Designing a minibinder against a phage head completion protein

The target, a phage head completion protein from Mycolicibacterium (possibly one domain of it): MSFGNQTVTVVIVTGDDDVRDRYNNPQEVRTEVTITGCRFRPMTAKEKQELGDIATEPWKLTAPPVPGLLAARAIDEIRYKGTTYQIIGGVRPYTDFTEHVYKVTVVCERTIS

The starting design, a 63-residue helical minibinder: HRAERRRERARRINEEEDRELERFLRRARRSSDPEYRALAAETLEFLRKFYPRIYENISRRLQ

This is the structural model for those sequences.
Amino acid sequence: MSFGNQTVTVVIVTGDDDVRDRYNNPQEVRTEVTITGCRFRPMTAKEKQELGDIATEPWKLTAPPVPGLLAARAIDEIRYKGTTYQIIGGVRPYTDFTEHVYKVTVVCERTIS
Amino acid sequence: HRAERRRERARRINEEEDRELERFLRRARRSSDPEYRALAAETLEFLRKFYPRIYENISRRLQ
Repeated sequence: MSFGNQTVTVVIVTGDDDVRDRYNNPQEVRTEVTITGCRFRPMTAKEKQELGDIATEPWKLTAPPVPGLLAARAIDEIRYKGTTYQIIGGVRPYTDFTEHVYKVTVVCERTIS
Repeated sequence: HRAERRRERARRINEEEDRELERFLRRARRSSDPEYRALAAETLEFLRKFYPRIYENISRRLQ
């Protein structure tokens, strides 16, 4: 199912404890998962009010249920058109009449660099 | 302060997501729909590859 015409990237950030850089830190591994058929937008004032005092300008991703989003963690990121957003809200699955997950939403905020 | 509140919120969100993920996997693995069972299997494999400690914890609870 398609929720829009946008494509976003989920960035998975993991460490490899068996591999160390020259400063003896775990080597950080970044893996990108591209998701099509998404809608990605700033949250409305009503949505921000219902969300509570989490962020000043939160964004909402609505996407099909792919493994990378279903497993995404609060340390992972969303990248869209060169801008990075930090996941700050819960990854929320939605079920249809048959109790199958058909949609996932994610709340994030723009990372200021 | 702000950085401390952000870290605490992330922990709460991850704990909540772990519960939701386990609920999804428990139901989807037993689904009569083969495509939905495949989604569960692919999600477990993703966890095994990228989040092995979470994979081990959830797999134990799913037994």

The site has a nonpolar patch, formed by target Ile12, Pro67, Leu70, Ala71 and Val101, which lies mainly under the binder's second helix. The first helix crosses the target loops bearing Arg73 and Gly89. All structures and changes in binding described here come from computation, not experiment.

Edits are always to the binder. Each design is built on and compared with the template, the best design up to that point.

1. The edits are glutamate 17 to tyrosine, in the first helix, and glutamate 42 to isoleucine, in the second. Glu17 forms a salt bridge with target Arg73 and touches Val91, while Glu42 rests against target Pro67. This binder is predicted to bind more weakly than the template. No reliable pose emerges, so contacts cannot explain the result.

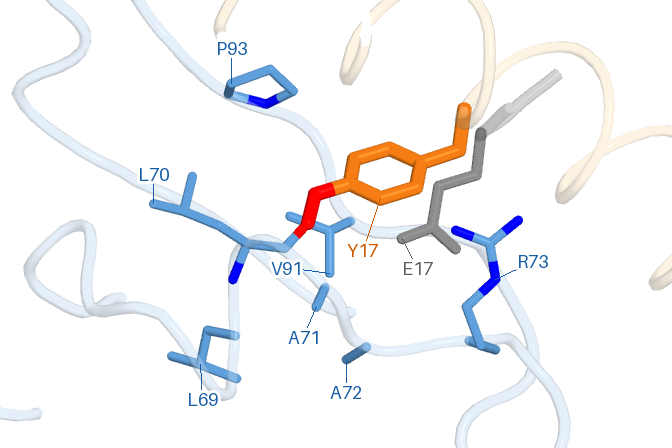
Glutamate 17 to tyrosine near target Arg73 and Val91, with the old side chain gray, the new one orange and target residues blue. Throughout, dashed lines are the polar contacts of just the one model drawn; only those that persist from model to model count as bonds in the text.

2. The edits are arginine 6 to asparagine, isoleucine 13 to leucine and leucine 39 to methionine. Arg6 pairs with target Glu109, Ile13 touches target Gly89, and Leu39 covers target Pro65, Pro67 and Leu70. The variant's predicted affinity sinks below the template's. Leu13 keeps its contact, but Asn6 has no steady partner and Met39 misses Pro67. Either the lost charge pair or the poorer fit of flexible methionine could be responsible.

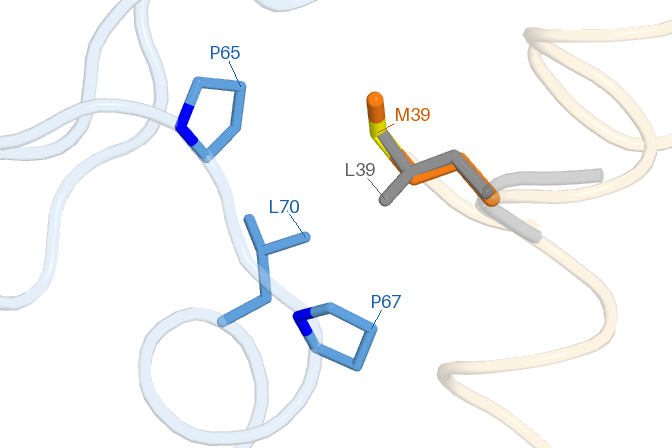
Leucine 39 to methionine beside target Pro65, Pro67 and Leu70.

3. The edits, all in the second helix, are tyrosine 36 to tryptophan, phenylalanine 46 to tyrosine and phenylalanine 50 to tyrosine. Tyr36 touches target His100 and Val101, hydrogen bonding to the latter's backbone. Phe46 contacts target Ile12, Gly68 and Ala71, and Phe50 target Ile12, Thr14 and Thr31. With these edits, the modelled association deteriorates. Trp36 reaches Thr95 but loses the hydrogen bond, Tyr46 leaves Ala71, and Tyr50 gives up Ile12 while bonding to Thr31. The added hydroxyls may suit this nonpolar surface poorly.

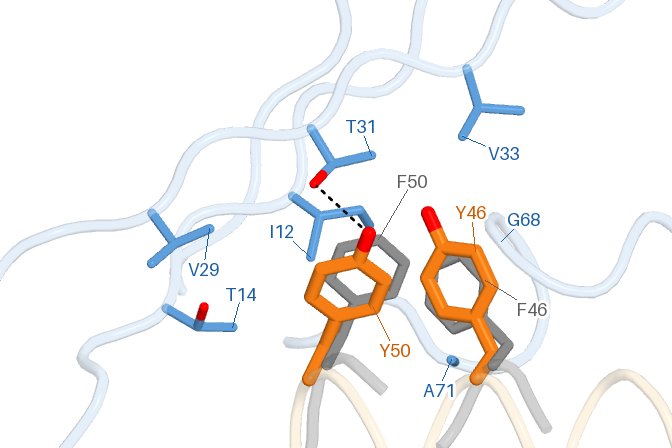
Phenylalanine 46 to tyrosine and phenylalanine 50 to tyrosine, with target Ile12, Thr14, Thr31, Gly68 and Ala71.

4. The edits are glutamate 42 to alanine and tyrosine 51 to isoleucine. Glu42 lies against target Pro67. Tyr51, in the loop after the second helix, touches target Ile12 and Arg73 and hydrogen bonds to Asp76. This binder is expected to bind more strongly, and it becomes the template. Ala42 only grazes Pro67, and Ile51 settles on Ile12 and Thr14. Binder Leu47 loses Ala71, and Phe50 loses Ile12. Removing a charge beside proline and placing a compact hydrocarbon on the strand may outweigh those losses, though the two effects cannot be separated.

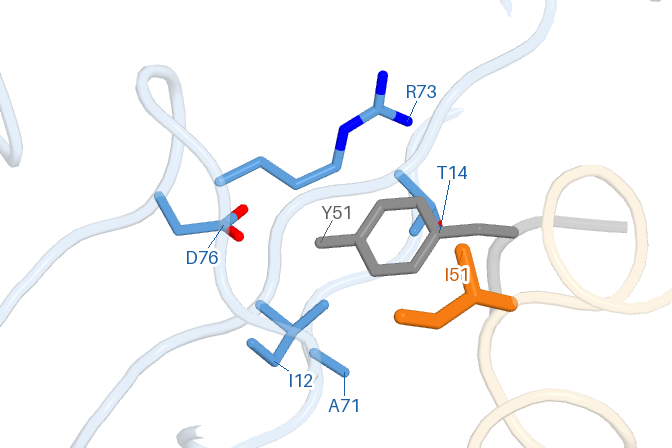
Tyrosine 51 to isoleucine among target Ile12, Thr14, Arg73 and Asp76.

5. The edits are alanine 42 to valine and threonine 43 to serine. Both old residues face target Pro67, Ala42 only lightly. The variant's computed affinity falls far below the template's. Without a dependable pose, the cause is uncertain. Valine, like the isoleucine tried at 42, branches close to the backbone and favors a helix less than alanine does, while serine removes a methyl group beside the proline.

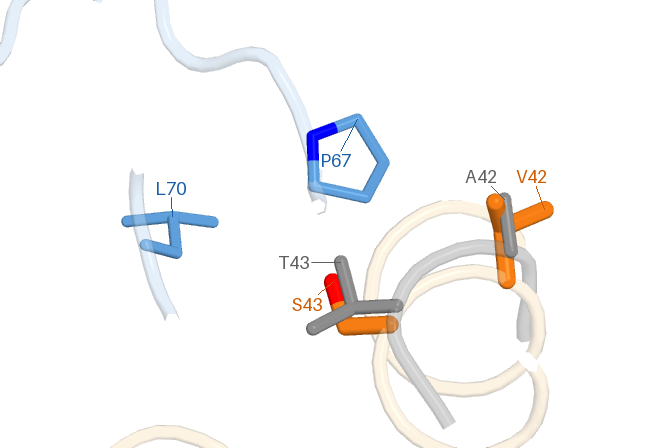
Alanine 42 to valine and threonine 43 to serine near target Pro67 and Leu70.

6. The edits are asparagine 14 to serine and tyrosine 36 to asparagine. In this template, Asn14 touches target Arg73 and Ala74 and bonds to the Ala74 backbone, while Tyr36 meets target His100 and Val101. With these edits, the predicted association improves greatly, and this design becomes the template. Ser14 just brushes Arg73, while Asn36 hydrogen bonds to the backbone of both Glu99 and Val101. Elsewhere in the binder, Glu17 trades Val91 for the Ala74 backbone, Ile13 leaves Gly89, Phe24 gains Pro93 and Asp33 bonds to His100. Smaller side chains may let the helices seat better, but neither edit is tested alone.

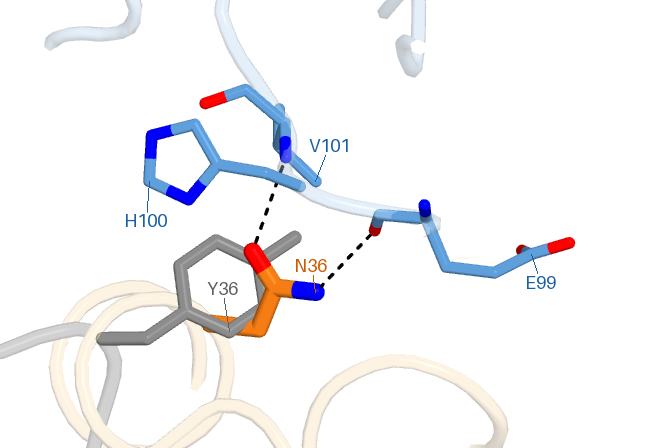
Tyrosine 36 to asparagine beside target Glu99, His100 and Val101.

7. The edits are aspartate 33 to asparagine and isoleucine 51 to phenylalanine, both in loops. Asp33 hydrogen bonds to target His100, and Ile51 contacts target Ile12 and Thr14. This binder is predicted to bind far more weakly than the template. Its placement is too uncertain to read contacts from. Asp33's charge may matter, or a ring may fit poorly at 51, which would agree with design 4.

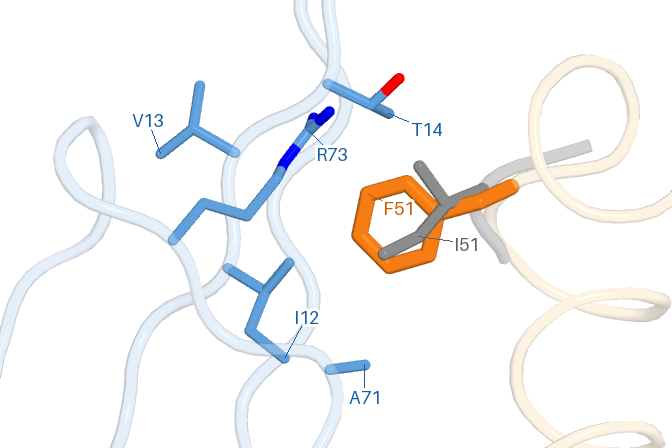
Isoleucine 51 to phenylalanine near target Ile12 and Thr14.

8. The edits are aspartate 18 to valine, phenylalanine 24 to leucine and glutamate 35 to aspartate. Asp18 forms a salt bridge with target Arg73, Phe24 spans target Leu70, Pro93 and Val101, and Glu35 touches target His100. The variant's expected affinity drops below the template's. Asp35 keeps its contact, but Val18 meets Arg73 without a charge, Leu24 reaches only Pro93, and binder Asn36 loses its packing against Val101. The lost salt bridge and thinner nonpolar cover are both plausible causes.

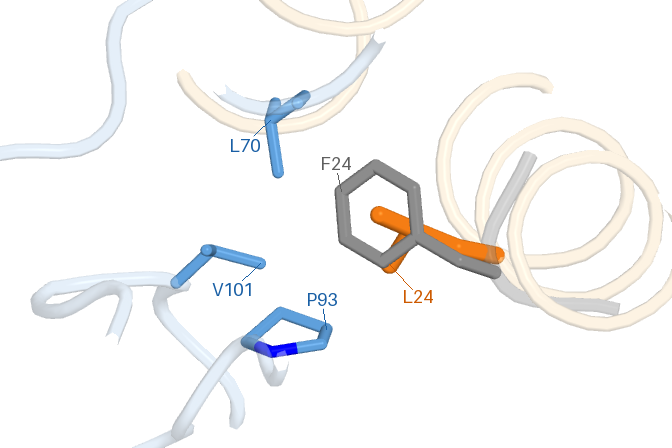
Phenylalanine 24 to leucine with target Leu70, Pro93 and Val101.

9. The edits are isoleucine 13 to tyrosine, glutamate 17 to phenylalanine and phenylalanine 46 to tryptophan. Ile13 touches target Ala74, Glu17 touches target Arg73 and bonds to the Ala74 backbone, and Phe46 sits among target Ile12, Val33, Gly68 and Ala71. With these edits, the computed association deteriorates sharply. Tyr13 keeps Ala74. Phe17 spreads across the loops around Arg73 and Gly89 but cannot supply the hydrogen bond. Trp46 shifts toward Thr31 and Pro67, leaving Ile12 and Ala71, and binder Ile51 also loses Ile12. Broader contact apparently does not make up for poorer fit.

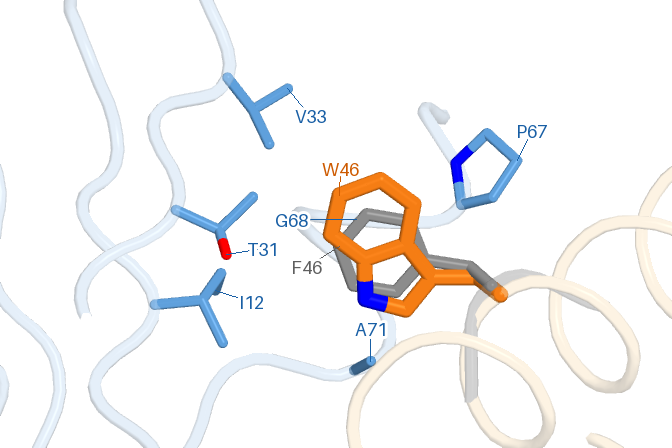
Phenylalanine 46 to tryptophan among target Ile12, Thr31, Val33, Pro67, Gly68 and Ala71.

10. The edits are aspartate 18 to lysine, phenylalanine 24 to tyrosine and phenylalanine 46 to tryptophan. Asp18 pairs with target Arg73, and the two rings cover the nonpolar patch around target Leu70 and Ala71. This binder is expected to bind much more weakly than the template. No trustworthy pose is found. Lysine could repel Arg73, and either enlarged ring could crowd the patch.

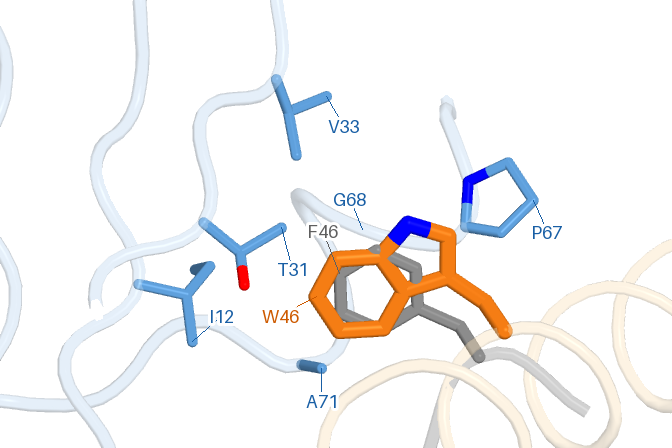
Phenylalanine 46 to tryptophan with target Ile12, Val33, Gly68 and Ala71.

11. The edits, all in the first helix, are glutamate 17 to asparagine, aspartate 18 to serine and leucine 21 to methionine. Glu17 bonds to the target Ala74 backbone, Asp18 pairs with target Arg73, and Leu21 grazes target Leu70. The variant's predicted affinity slips below the template's. Met21 reaches Ala71, but Asn17 only skims Gly89 through Val91, and Ser18 has no lasting contact. Removing both acids leaves Arg73 without its partners, which may outweigh new contacts from binder Glu35 to His100 and binder Thr43 to Leu70.

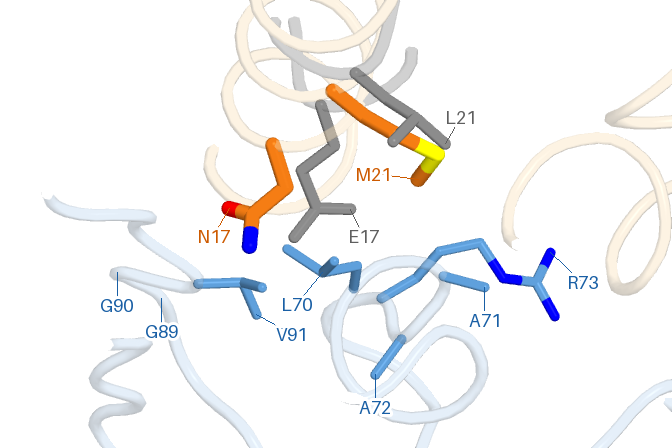
Glutamate 17 to asparagine and leucine 21 to methionine near target Leu70, Ala71, Arg73 and Gly89.

12. The edits are arginine 27 to tyrosine, glutamate 35 to threonine and leucine 47 to valine. Arg27 forms a salt bridge with target Glu99, Glu35 touches target His100, and Leu47 touches target Ala71. With these edits, the modelled association roughly holds, and the template stays. Tyr27 meets Thr95 and bonds to the Glu99 backbone, Thr35 keeps His100, Val47 draws back from Ala71, and binder Ser14 bonds to Arg73. These positions may be tolerant, or gains and losses may cancel.

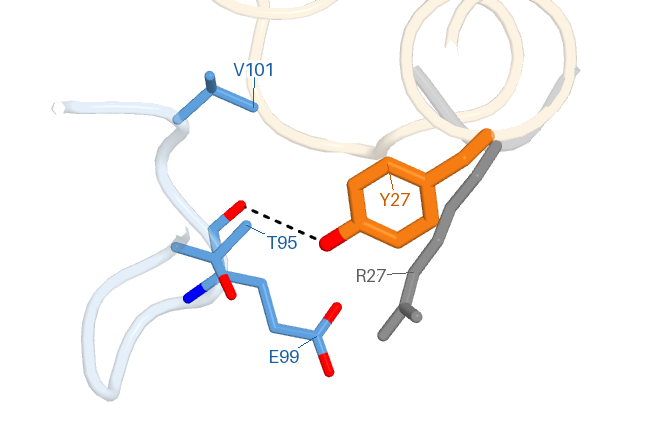
Arginine 27 to tyrosine beside target Thr95, Glu99 and Val101.

13. The edits are glutamate 35 to serine and phenylalanine 46 to glutamate. Glu35 rests against target His100, and Phe46 against target Ile12, Val33, Gly68 and Ala71. This binder is predicted to bind far more weakly than the template. Ser35 loses steady contact, and Glu46 touches only Pro67 and Gly68. Replacing a ring with a charge on a nonpolar surface is the likelier cause, since burying a carboxylate strips away its water.

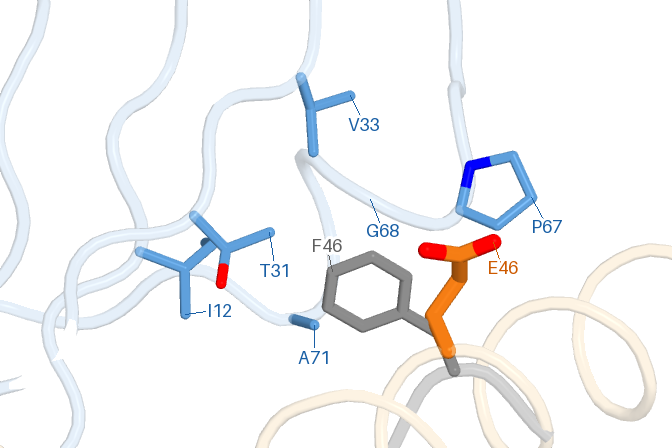
Phenylalanine 46 to glutamate among target Ile12, Val33, Pro67, Gly68 and Ala71.

14. The edits are glutamate 17 to glutamine and phenylalanine 50 to histidine. Glu17 touches target Arg73 and Ala74 and bonds to the latter's backbone, while Phe50 touches target Thr31. The variant's computed affinity stays about level with the template's, and the edits are not kept. Gln17 retains Arg73 and the hydrogen bond, and His50 retains Thr31. This suggests that position 17 can do without its charge.

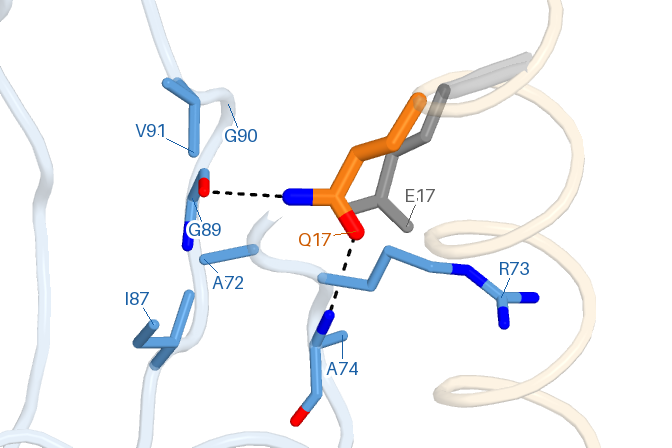
Glutamate 17 to glutamine near target Arg73, Ala74 and Gly89.

15. The edits are glutamate 15 to arginine, glutamate 17 to asparagine and threonine 43 to valine. Glu15 has no steady target contact, Glu17 bonds to the target Ala74 backbone, and Thr43 touches target Pro67. With these edits, the predicted association improves, and this design becomes the template. Arg15 also stays clear of the target. Asn17 bonds to the backbone of both Ala74 and Gly89, and Val43, with a methyl replacing the hydroxyl, covers Leu70 as well as Pro67. Binder Ile13 regains Gly89, and Ser14 bonds to Ala74. Asn17 sat differently in design 11, so its value may depend on neighbors such as Asp18.

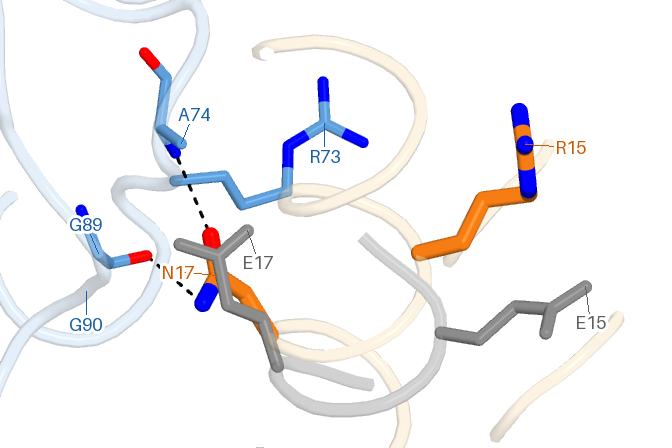
Glutamate 15 to arginine and glutamate 17 to asparagine, with target Arg73, Ala74, Gly89 and Gly90.

16. The edits are arginine 6 to glutamate and valine 43 to alanine. Arg6 now lacks a steady partner, and Val43 contacts target Pro67 and Leu70. This binder is expected to bind more weakly than the template. Glu6 finds no partner either, and Ala43 loses Leu70, although binder Phe46 gains Thr31. Reduced nonpolar cover at 43 is the simplest explanation, but the charge reversal could act at a distance.

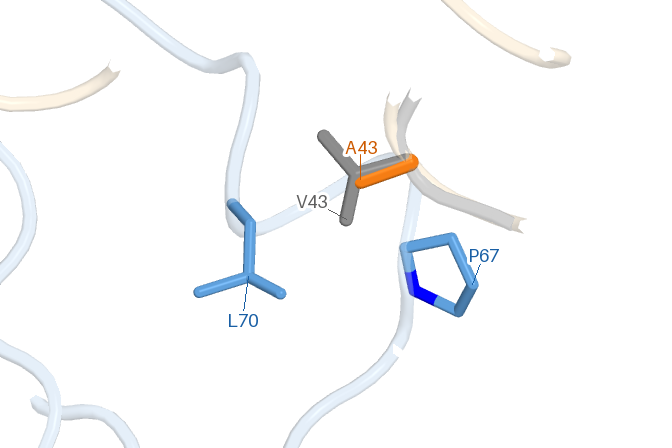
Valine 43 to alanine beside target Pro67 and Leu70.

17. The edits are serine 14 to tyrosine and phenylalanine 24 to asparagine. Ser14 touches target Arg73 and bonds to the backbone of Ala74 and Ile75, while Phe24 spans target Leu70, Pro93 and Val101. The variant's modelled affinity sinks below the template's. The pose shifts: Tyr14 lies against Val13, Thr14 and Ile75 without those hydrogen bonds, and Asn24 meets Pro93 and Phe97. Binder Arg23 gains a salt bridge with Asp96, but Ile13 and Asn17 lose their hold on Gly89. The bulky tyrosine may displace the helix, with no ring at 24 to anchor it.

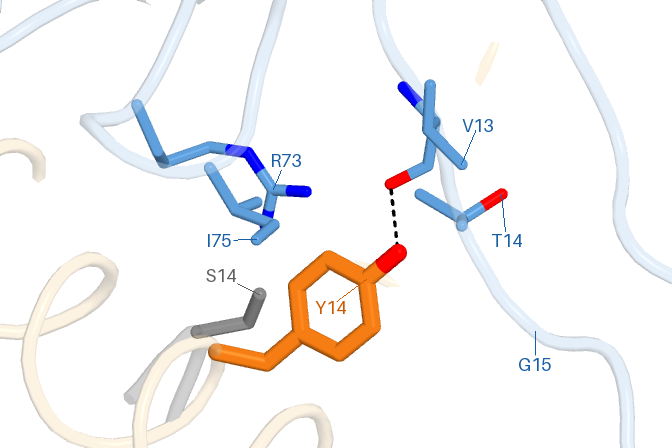
Serine 14 to tyrosine near target Val13, Thr14, Arg73 and Ile75, with the old binder laid onto the new pose.

The best design overall is design 15: HRAERRRERARRISRENDRELERFLRRARRSSDPENRALAAAVLEFLRKFIPRIYENISRRLQ

It carries the edits of designs 4, 6 and 15, has a confidently modelled interface, and is predicted to bind far more strongly than the starting design.

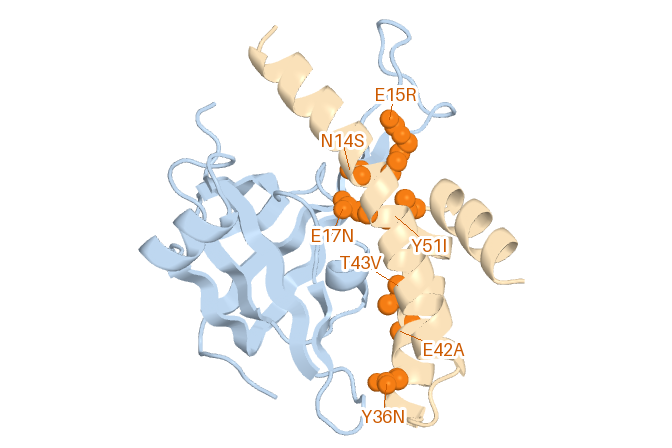
The final complex, with the target pale blue, the binder pale orange and side chains that differ from the start as orange spheres.

On the target's nonpolar patch, the predictions favor closely fitting hydrocarbons. Binder Phe24 covers target Leu70, Pro93 and Val101, and binder Phe46 covers target Ile12, Val33, Gly68 and Ala71. Binder Leu39, Ala42 and Val43 surround target Pro67, and binder Ile51 lies on target Ile12 and Thr14.

At the target's loops, they favor short polar side chains. Binder Ser14 and Asn17 bond to the backbone around target Ala74 and Gly89, and binder Asn36 to that of target Glu99 and Val101. Binder Asp18 pairs with target Arg73, and binder Asp33 with target His100. Positions 27, 47 and 50 appear more forgiving.

The predictions argue against aromatic rings at binder positions 14, 17, 36 and 51, branched side chains at 42, shrinking 43, removing the acid at 18, and replacing either Phe24 or Phe46. Since every design combines edits, these preferences are inferences, best supported where several variants agree.